Researcher: The target is thiol reductase thioredoxin from Salinibacterium hongtaonis: MPSVPLTASSFADVIEQNDIVALDFWNNSCAPCRVFAPIFEAASDREPNVFFGTINTEAEQELAGAFGIRSVPTVAIYREGIMVYSRPGVPSRTELRRLIATIRDLDMQSIREKLAAR

The starting binder is a nanobody, numbered sequentially along its chain: EVQLVESGGGLVQPGGSLRLSCAASGFGFIIDEESWVRQAPGKGLEWVSYIIVLLGIINYADSVKGRFTISRDNSKNTLYLQMNSLRAEDTASYYCARSSLGRRTAKVWGQGTLVTVSS

Structure prediction before any mutation:
């Protein structure tokens, strides 16, 4: 399904309502972002049960700031409300597929235990 | 195929400073614990510091608190250890290590970088 533009007002509900949320942080002045956009969109058509959202860092400066985004494109992924991935760069189609597969296999209980024991 | 490469070691006088770097490769890094471990000549391994960036967790061994700062540059996939107020007892080979949270994978180690604190 097509990716969905997210805003500060929609973000929290999307994270809460979806098991896996993949995010593309981008802006208009970013040439590599234009290379990544079709890769991200192809993944949104291919990956079942993953919500694909896009965040324009110029239009959503407060949201981007909350993530500490300092370069674009950045791929971030939430699983069960926890950010489990955040890296700048342009992954290939194959790299993005493998990344999502790895995230589907995470032991989220062990991650929650580490967070609780902090 | 995750690889870690340390750099920044060298000879420094007591009271001096050094910054160690640990560059990592690959897109296989997801929510991880990243750490510094040292081995003084003739001694065992001593944990120094760790960070879990995505959970906002940082810890230090008591022997280095207030003098050493661990940090990470996500854009460069690089872990740092800023070492200030160095003492002779800090002389060691320094290794970075990385282990995945929520995955059954072996801990990955760098090859180490030597820090010598001597007059």
């Amino acid at each position: 399904m097509p990716s969905v533009p997210l805003t500060a007002s929609s973000f929290a509900d999307v994270i809460e309502q979806n098991d896996i949320v993949a995010l593309d942080f981008w802006n208009n002045s970013c040439a590599p972002c234009r290379v990544f956009a079709p890769i991200f969109e192809a993944a949104s058509d291919r990956e079942p049960n993953v919500f694909f959202g896009t965040i324009n860092t110029e239009a959503e400066q407060e949201l981007a700031g909350a993530f500490g985004i300092r370069s674009v494109p950045t791929v971030a992924i939430y699983r069960e409300g926890i950010m489990v991935y955040s890296r700048p760069g342009v992954p290939s189609r194959t790299e993005l597929r493998r990344l999502i597969a790895t995230i589907r296999d995470l032991d989220m209980q062990s991650i929650r235990e580490k967070l609780a024991a902090r | 195929e995750v690889q870690l490469v340390e750099s920044g070691g060298g000879l420094v006088q007591p009271g001096g400073s050094l910054r160690l770097s640990c560059a990592a490769s690959g897109f296989g890094f997801i929510i991880d614990e990243e750490s510094w471990v040292r081995q003084a000549p003739g001694k065992g391994l001593e944990w120094v510091s760790y960070i879990i960036v995505l959970l906002g967790i940082i810890n230090y061994a008591d022997s280095v608190k207030g003098r050493f700062t661990i940090s990470r540059d996500n854009s460069k996939n690089t872990l740092y250890l800023q070492m200030n107020s160095l003492r002779a007892e800090d002389t060691a080979s320094y290794y970075c290590a990385r282990s995945s949270l929520g995955r059954r994978t072996a801990k990955v180690w760098g090859q180490g970088t030597l820090v010598t604190v001597s007059s």

Where do they meet?

Modeller: On a target strand running from Met83 to Arg87 and the helices and loop between Leu99 and Arg118. The binder's CDR1 covers hydrophobic side chains, CDR2 reaches the strand and the C-terminal end, and CDR3 lies by the target's Asp107. All structures and binding effects here are computed predictions, not measurements.

Researcher: The starting design is our reference. What do Ile30→Gly, Ile31→Leu and Val53→Glu do to it?

Modeller: Predicted affinity increases, and this becomes the reference. Position 30 gives up its packing on the target's Tyr85, Leu99 and Thr102. Leu31 stays against the target's Val84 and Ile111 but loses a backbone hydrogen bond, and Glu53 makes no lasting contact. Meanwhile the binder's Phe29 gains the target's Ile103 and Leu106, and Gly28 hydrogen-bonds to its Arg87. Glycine's flexibility may let CDR1 settle, though no mutation is tested alone.

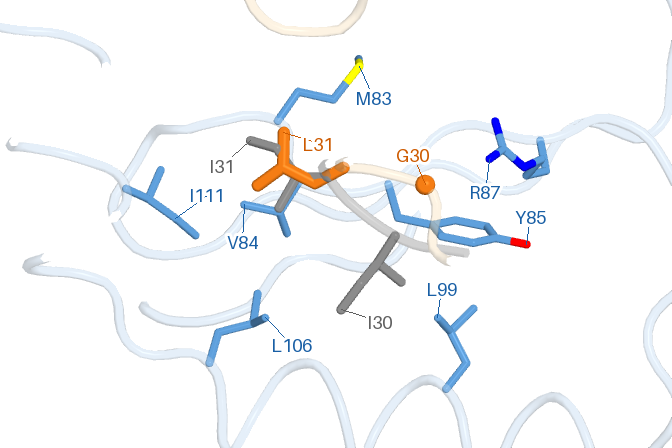
Ile31→Leu and Ile30→Gly near the target's Val84, Tyr85 and Ile111, with old side chains gray, new ones orange and target residues blue. Only one of the repeated predictions is pictured each time, with dashes for its possible hydrogen bonds; a bond that most other predictions lack is treated as absent in the text.

Researcher: What about Phe29→Leu, Leu31→Phe and Ile57→Met?

Modeller: Predicted affinity decreases sharply, and no reliable binding arrangement emerges. In the reference, Phe29 lies against the target's Leu99, Thr102, Ile103 and Leu106. Leucine may cover that patch less well, while a ring at 31 could crowd the target's Val84 and Ile111. Ile57's contacts with the target's Leu115 and Arg118 are also at stake.

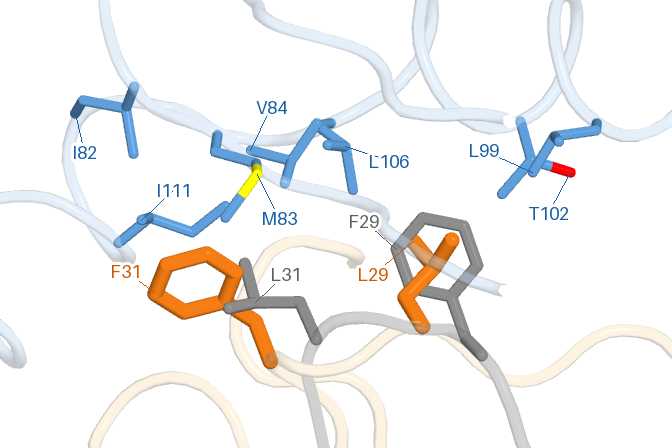
Phe29→Leu and Leu31→Phe beside the target's Val84, Leu99, Leu106 and Ile111.

Researcher: And Gly28→Glu, Phe29→Thr and Glu33→Tyr?

Modeller: There is a large decrease in predicted affinity, with the binder's placement uncertain. Threonine is small and polar for the patch Phe29 covers, and tyrosine lacks the charge for Glu33's salt bridge to the target's Lys114. Glutamate might also restrict the backbone that Gly28 presents to the target's Arg87.

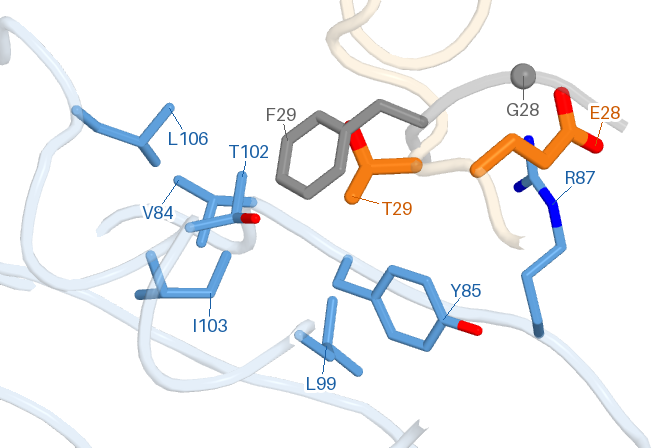
Phe29→Thr and Gly28→Glu near the target's Arg87, Leu99 and Ile103.

Researcher: Suppose Phe29→Leu comes with Ile52→Leu and Gly102→Pro.

Modeller: Predicted affinity again decreases steeply, without a dependable pose. Ile52 normally rests on the target's Lys114, and Gly102 forms a backbone hydrogen bond with its Asp107. Proline has no amide hydrogen and stiffens the loop, so it could disturb that bond. Phe29→Leu is a shared suspect with round two.

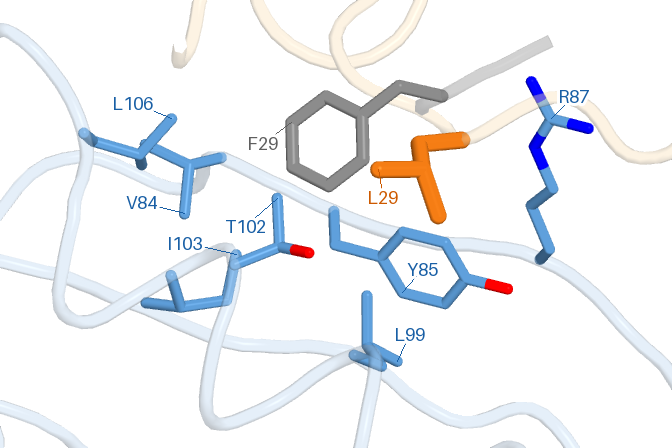
Phe29→Leu among the target's Leu99, Thr102, Ile103 and Leu106.

Researcher: How do Gly28→Asp, Gly30→Val and Glu33→Trp fare?

Modeller: They decrease predicted affinity greatly, and the complex cannot be placed with confidence even though Phe29 remains. Tryptophan cannot form the salt bridge to the target's Lys114. Gly30 only grazes the target's strand, but replacing both glycines may constrain how CDR1 bends.

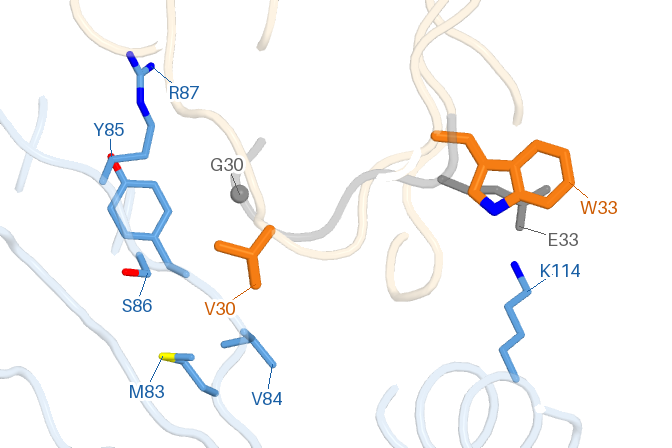
Gly30→Val and Glu33→Trp with the target's Val84, Tyr85, Arg87 and Lys114.

Researcher: What follows from Phe29→Ile, Leu55→Val, Ile57→Trp and Gly102→Glu?

Modeller: A marked decrease in predicted affinity, and no trustworthy pose. Besides losing the ring at 29, the binder changes size at both residues touching the target's Leu115. It also puts an acid beside the target's Asp107, where repulsion is plausible.

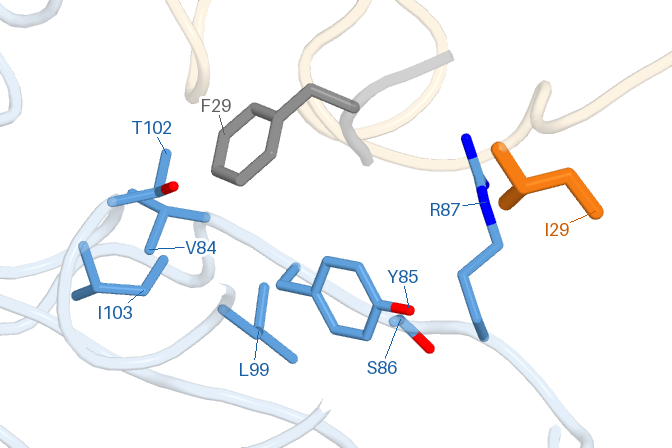
Phe29→Ile, with the variant laid onto the reference pose, near the target's Tyr85, Leu99 and Ile103.

Researcher: And Phe29→Val, Ile57→Val and Gly102→His?

Modeller: Predicted affinity decreases heavily here too, leaving the pose unresolved. Valine has much less reach than phenylalanine, and histidine adds bulk by the target's Asp107. The repeated losses suggest that smaller side chains suit position 29 poorly, although other mutations always accompany them.

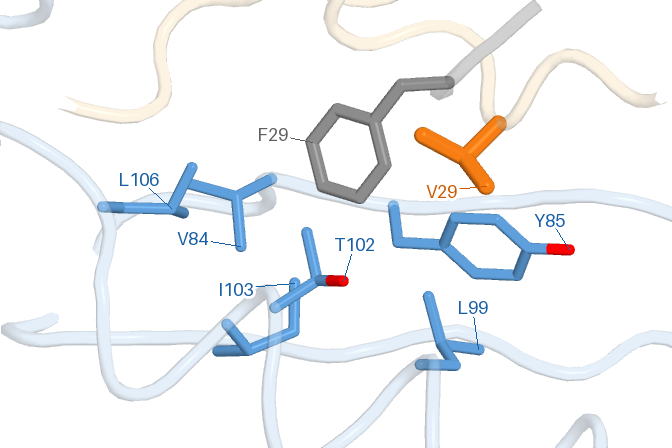
Phe29→Val facing the target's Leu99, Thr102, Ile103 and Leu106.

Researcher: What happens with Gly30→Glu, Leu31→Phe and Leu55→Thr?

Modeller: The decrease in predicted affinity is large, and no convincing complex forms. Glutamate brings charge near a hydrophobic surface, phenylalanine again enlarges position 31, and threonine offers the target's Leu115 less nonpolar surface than Leu55 does. Any of these could contribute.

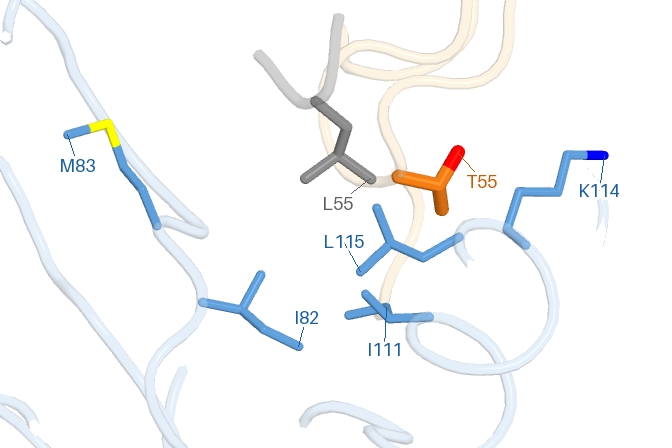
Leu55→Thr, with the variant laid onto the reference pose, near the target's Ile111, Lys114 and Leu115.

Researcher: Take Asp32→His, Leu54→Val, Ile57→Val and Gly102→Thr.

Modeller: Predicted affinity is about the same, so the reference stays. The pose shifts, and the binder's Thr102 rests on the target's Asp105 in place of the backbone bond to Asp107. Phe29 trades the target's Thr102 and Ile103 for Glu95 and Arg98. Both valines make only glancing contact, and His32 makes no steady one. Gains and losses may cancel.

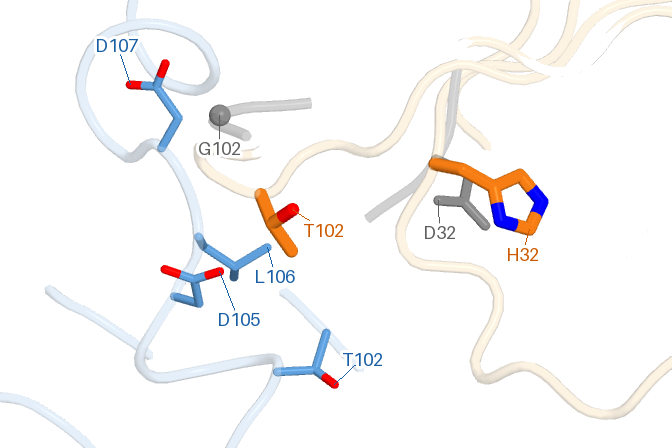
Gly102→Thr and Asp32→His, with the old binder laid onto the new pose, and the target's Asp105, Leu106 and Asp107.

Researcher: What of Glu53→Val, Gly102→Thr and Thr105→Ser?

Modeller: Predicted affinity decreases substantially. The binder's Thr102 again meets the target's Asp105, while positions 53 and 105 make no stable contact before or after. Phe29 loses the target's Ile103 and Leu106, and Leu31 loses Ile111. That thinner hydrophobic packing may matter, despite new contacts with the target's Tyr85, Ile111 and Lys114.

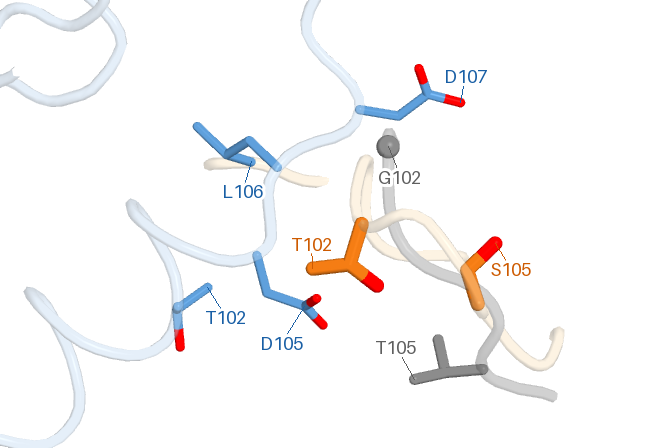
Gly102→Thr and Thr105→Ser, with the old binder laid onto the new pose, by the target's Asp105 and Asp107.

Researcher: And Ser99→Lys, Ser100→Pro, Gly102→Thr and Arg104→Asn, all in CDR3?

Modeller: These increase predicted affinity and give a new reference. The pose shifts, with the binder's Thr102 against the target's Asp105 and Leu106. Phe29 moves toward the target's Arg98, Leu31 takes over its Thr102 and Ile103, and Glu53 forms a salt bridge with its Arg87, which Gly28 releases. The other mutated residues have no steady contacts, though proline may help shape the loop. Gly102→Thr has now accompanied three different outcomes, so its context appears important.

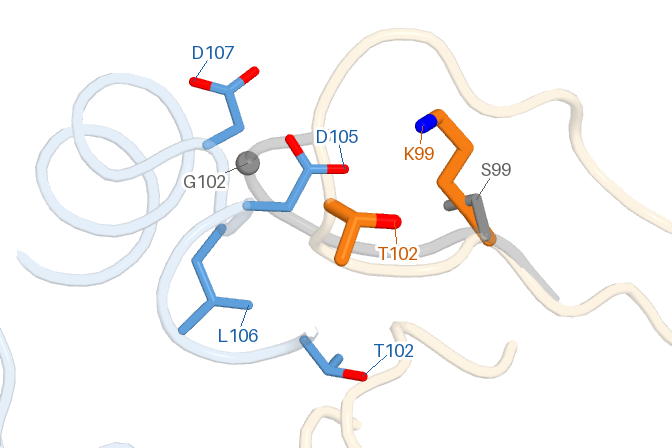
Gly102→Thr and Ser99→Lys, with the old binder laid onto the new pose, near the target's Asp105, Leu106 and Asp107.

Researcher: Further along CDR3, what do Thr105→Ser, Ala106→Pro and Lys107→Ala do?

Modeller: They leave predicted affinity essentially unchanged and are not kept. None of these binder positions holds a contact with the target in either form, which fits their tolerance.

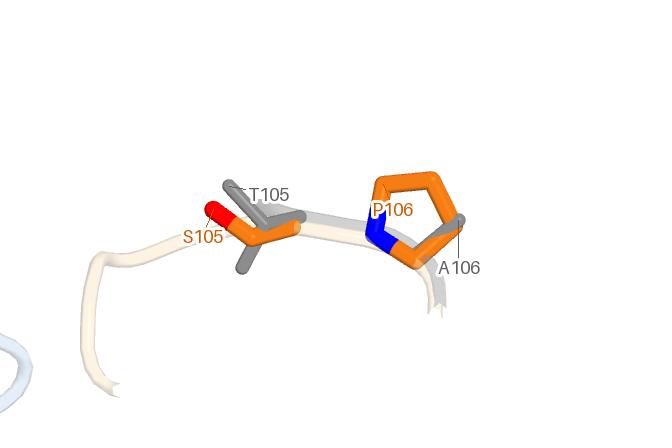
Thr105→Ser and Ala106→Pro, with no target residue close enough to be drawn.

Researcher: How about Phe29→Lys, Leu54→Met and Ile57→Val?

Modeller: Predicted affinity decreases. Phe29 lies against the target's Glu95, Arg98 and Leu99, whereas lysine merely brushes Tyr85 and Arg87, perhaps disfavored by the nearby positive charges. Met54 keeps leucine's contacts with the target's Tyr85 and Arg87 and adds Ser86. Val57 retains the target's Arg118 but no longer reaches Lys114 or Leu115.

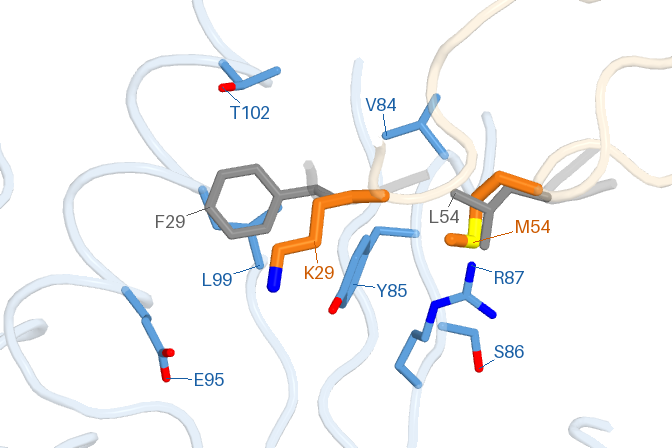
Leu54→Met and Phe29→Lys near the target's Tyr85, Arg87, Glu95 and Leu99.

Researcher: And Glu53→Asn, Leu54→Val and Ile57→Val?

Modeller: Predicted affinity holds about level, and the reference stands. The salt bridge to the target's Arg87 disappears and both valines make less contact. Possibly in compensation, Phe29 gains the target's Tyr85 and a backbone bond to Arg87, while Leu55 reaches its Leu115. That salt bridge therefore looks dispensable here.

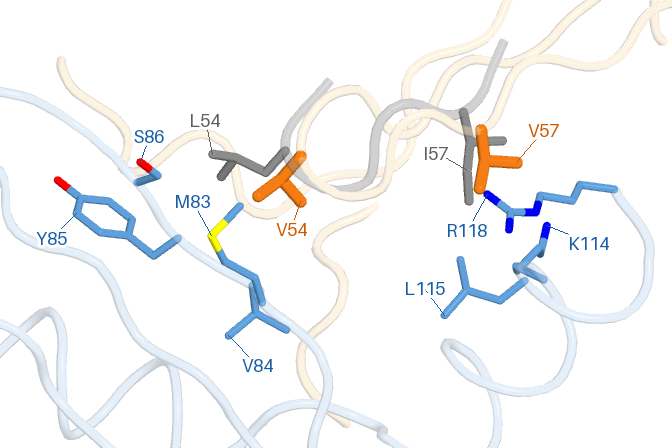
Leu54→Val and Ile57→Val with the target's Met83, Val84, Leu115 and Arg118.

Researcher: What do Phe29→Trp, Leu31→Trp and Glu53→Asp bring?

Modeller: A steep decrease in predicted affinity. Both tryptophans pack broadly against the target's strand and helix, Trp31 hydrogen-bonds to the backbone of its Val84, and Asp53 preserves the salt bridge to its Arg87. The contacts do not explain the loss. Strain from two bulky rings is one possibility.

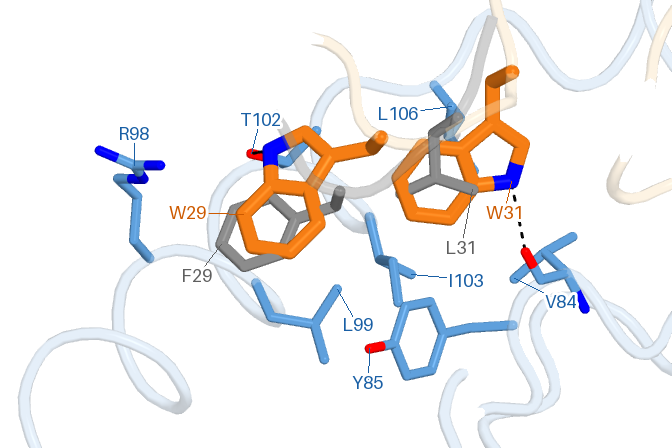
Leu31→Trp and Phe29→Trp against the target's Val84, Tyr85, Leu99 and Thr102.

Researcher: Consider Leu31→Arg, Glu53→Phe and Leu101→Asn.

Modeller: Predicted affinity decreases drastically, with no reliable pose. Arginine puts a charge where Leu31 meets the target's Tyr85, Thr102 and Ile103, and phenylalanine cannot pair with its Arg87. Leu101 touches the target's Ile111 and bonds to the Asp107 backbone, and polar asparagine probably suits that spot less well.

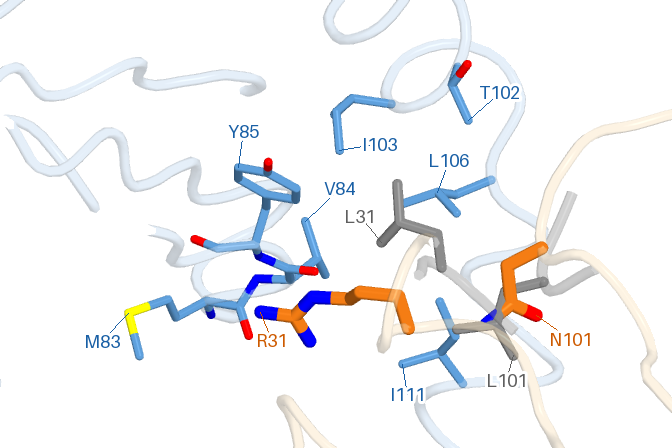
Leu31→Arg and Leu101→Asn, with the variant laid onto the reference pose, near the target's Tyr85, Ile103 and Ile111.

Researcher: What about Leu31→Ile, Leu54→Gly and Arg103→Gly?

Modeller: Together they decrease predicted affinity considerably. Ile31 keeps the target's Thr102 but exchanges Tyr85 and Ile103 for Leu106, and Gly54 scarcely reaches the strand. Gly103 retains the backbone bond to the target's Asp105 but loses arginine's salt bridge there and its packing on Asp107. Extra contacts from Phe29 apparently cannot make up for this.

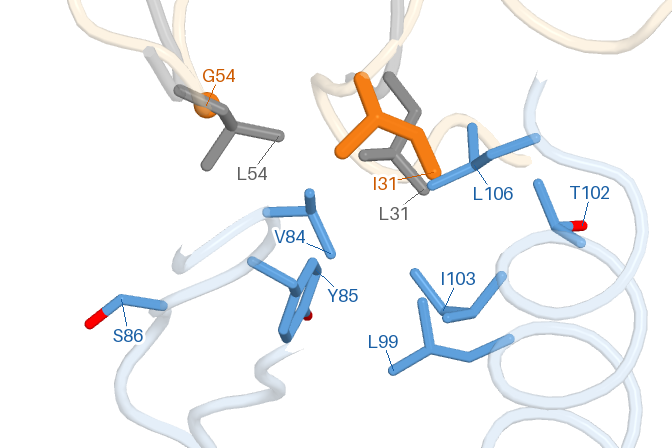
Leu31→Ile and Leu54→Gly near the target's Val84, Tyr85, Thr102 and Ile103.

Researcher: And Ile52→Ser, Leu54→Ile and Leu55→Ile in CDR2?

Modeller: Predicted affinity shows little change, so they are not adopted. Ser52 lets go of the target's Lys114. Ile54 moves onto the target's Val84 and Ile111, previously covered by Leu55, while Ile55 spans Ile111, Lys114 and Leu115 and hydrogen-bonds through its backbone to Arg118. Ile57 loses contacts there, so the hydrophobic residues seem able to stand in for one another.

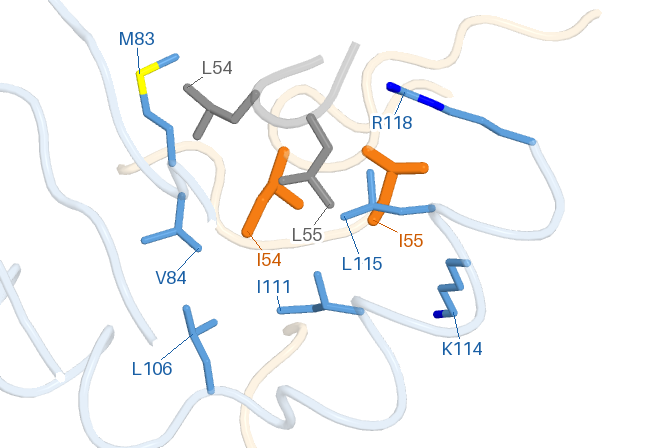
Leu55→Ile and Leu54→Ile beside the target's Val84, Ile111, Leu115 and Arg118.

Researcher: What comes of Gly28→Ser, Asp32→His and Glu34→Asp?

Modeller: Predicted affinity increases, and this variant becomes the reference. None of these positions steadily touches the target before or after, so the effect is probably indirect. The binder's Tyr50 gains contact with the target's Lys114, and the binder's Arg72 no longer sits near the target's Arg87, which may relieve repulsion.

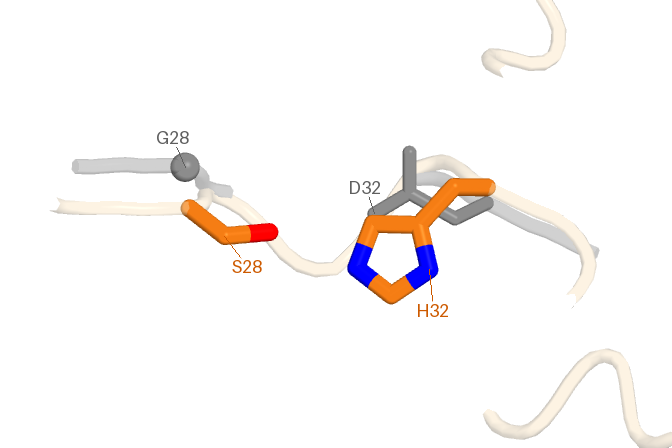
Gly28→Ser and Asp32→His, with no target residue near enough to be drawn.

Researcher: Which design is best overall?

Modeller: That last one, which carries the mutations of rounds one, eleven and nineteen. Its modelled interface is confident, and its predicted affinity is far above the start's. Its sequence is: EVQLVESGGGLVQPGGSLRLSCAASGFSFGLHEDSWVRQAPGKGLEWVSYIIELLGIINYADSVKGRFTISRDNSKNTLYLQMNSLRAEDTASYYCARKPLTRNTAKVWGQGTLVTVSS

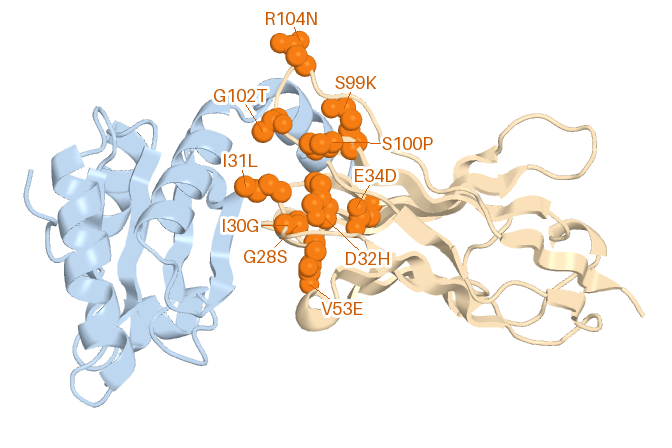
The final complex, with the target pale blue, the binder pale orange and side chains that differ from the start as orange spheres.

Researcher: So what does this target want from a binder?

Modeller: The predictions favor hydrophobic cover with well-placed polar partners. In CDR1, that means Phe29 on the target's Arg98 and Leu99, Leu31 on its Thr102, Ile103 and Leu106, a flexible Gly30, and an acidic Glu33 for its Lys114. In CDR2, aliphatic residues at 54, 55 and 57 cover the target's strand, Ile111 and Leu115, with some freedom of shape, while Glu53's pairing with its Arg87 seems optional. In CDR3, Leu101, Thr102 and Arg103 follow the target's Asp105 to Asp107, combining backbone hydrogen bonds with packing.

They disfavor replacing Phe29, putting aromatic or charged residues at 31, removing the acid at 33, and stripping the side chains from 54 and 103. Each of those lessons rests on combined mutations, so it applies less certainly to any single change.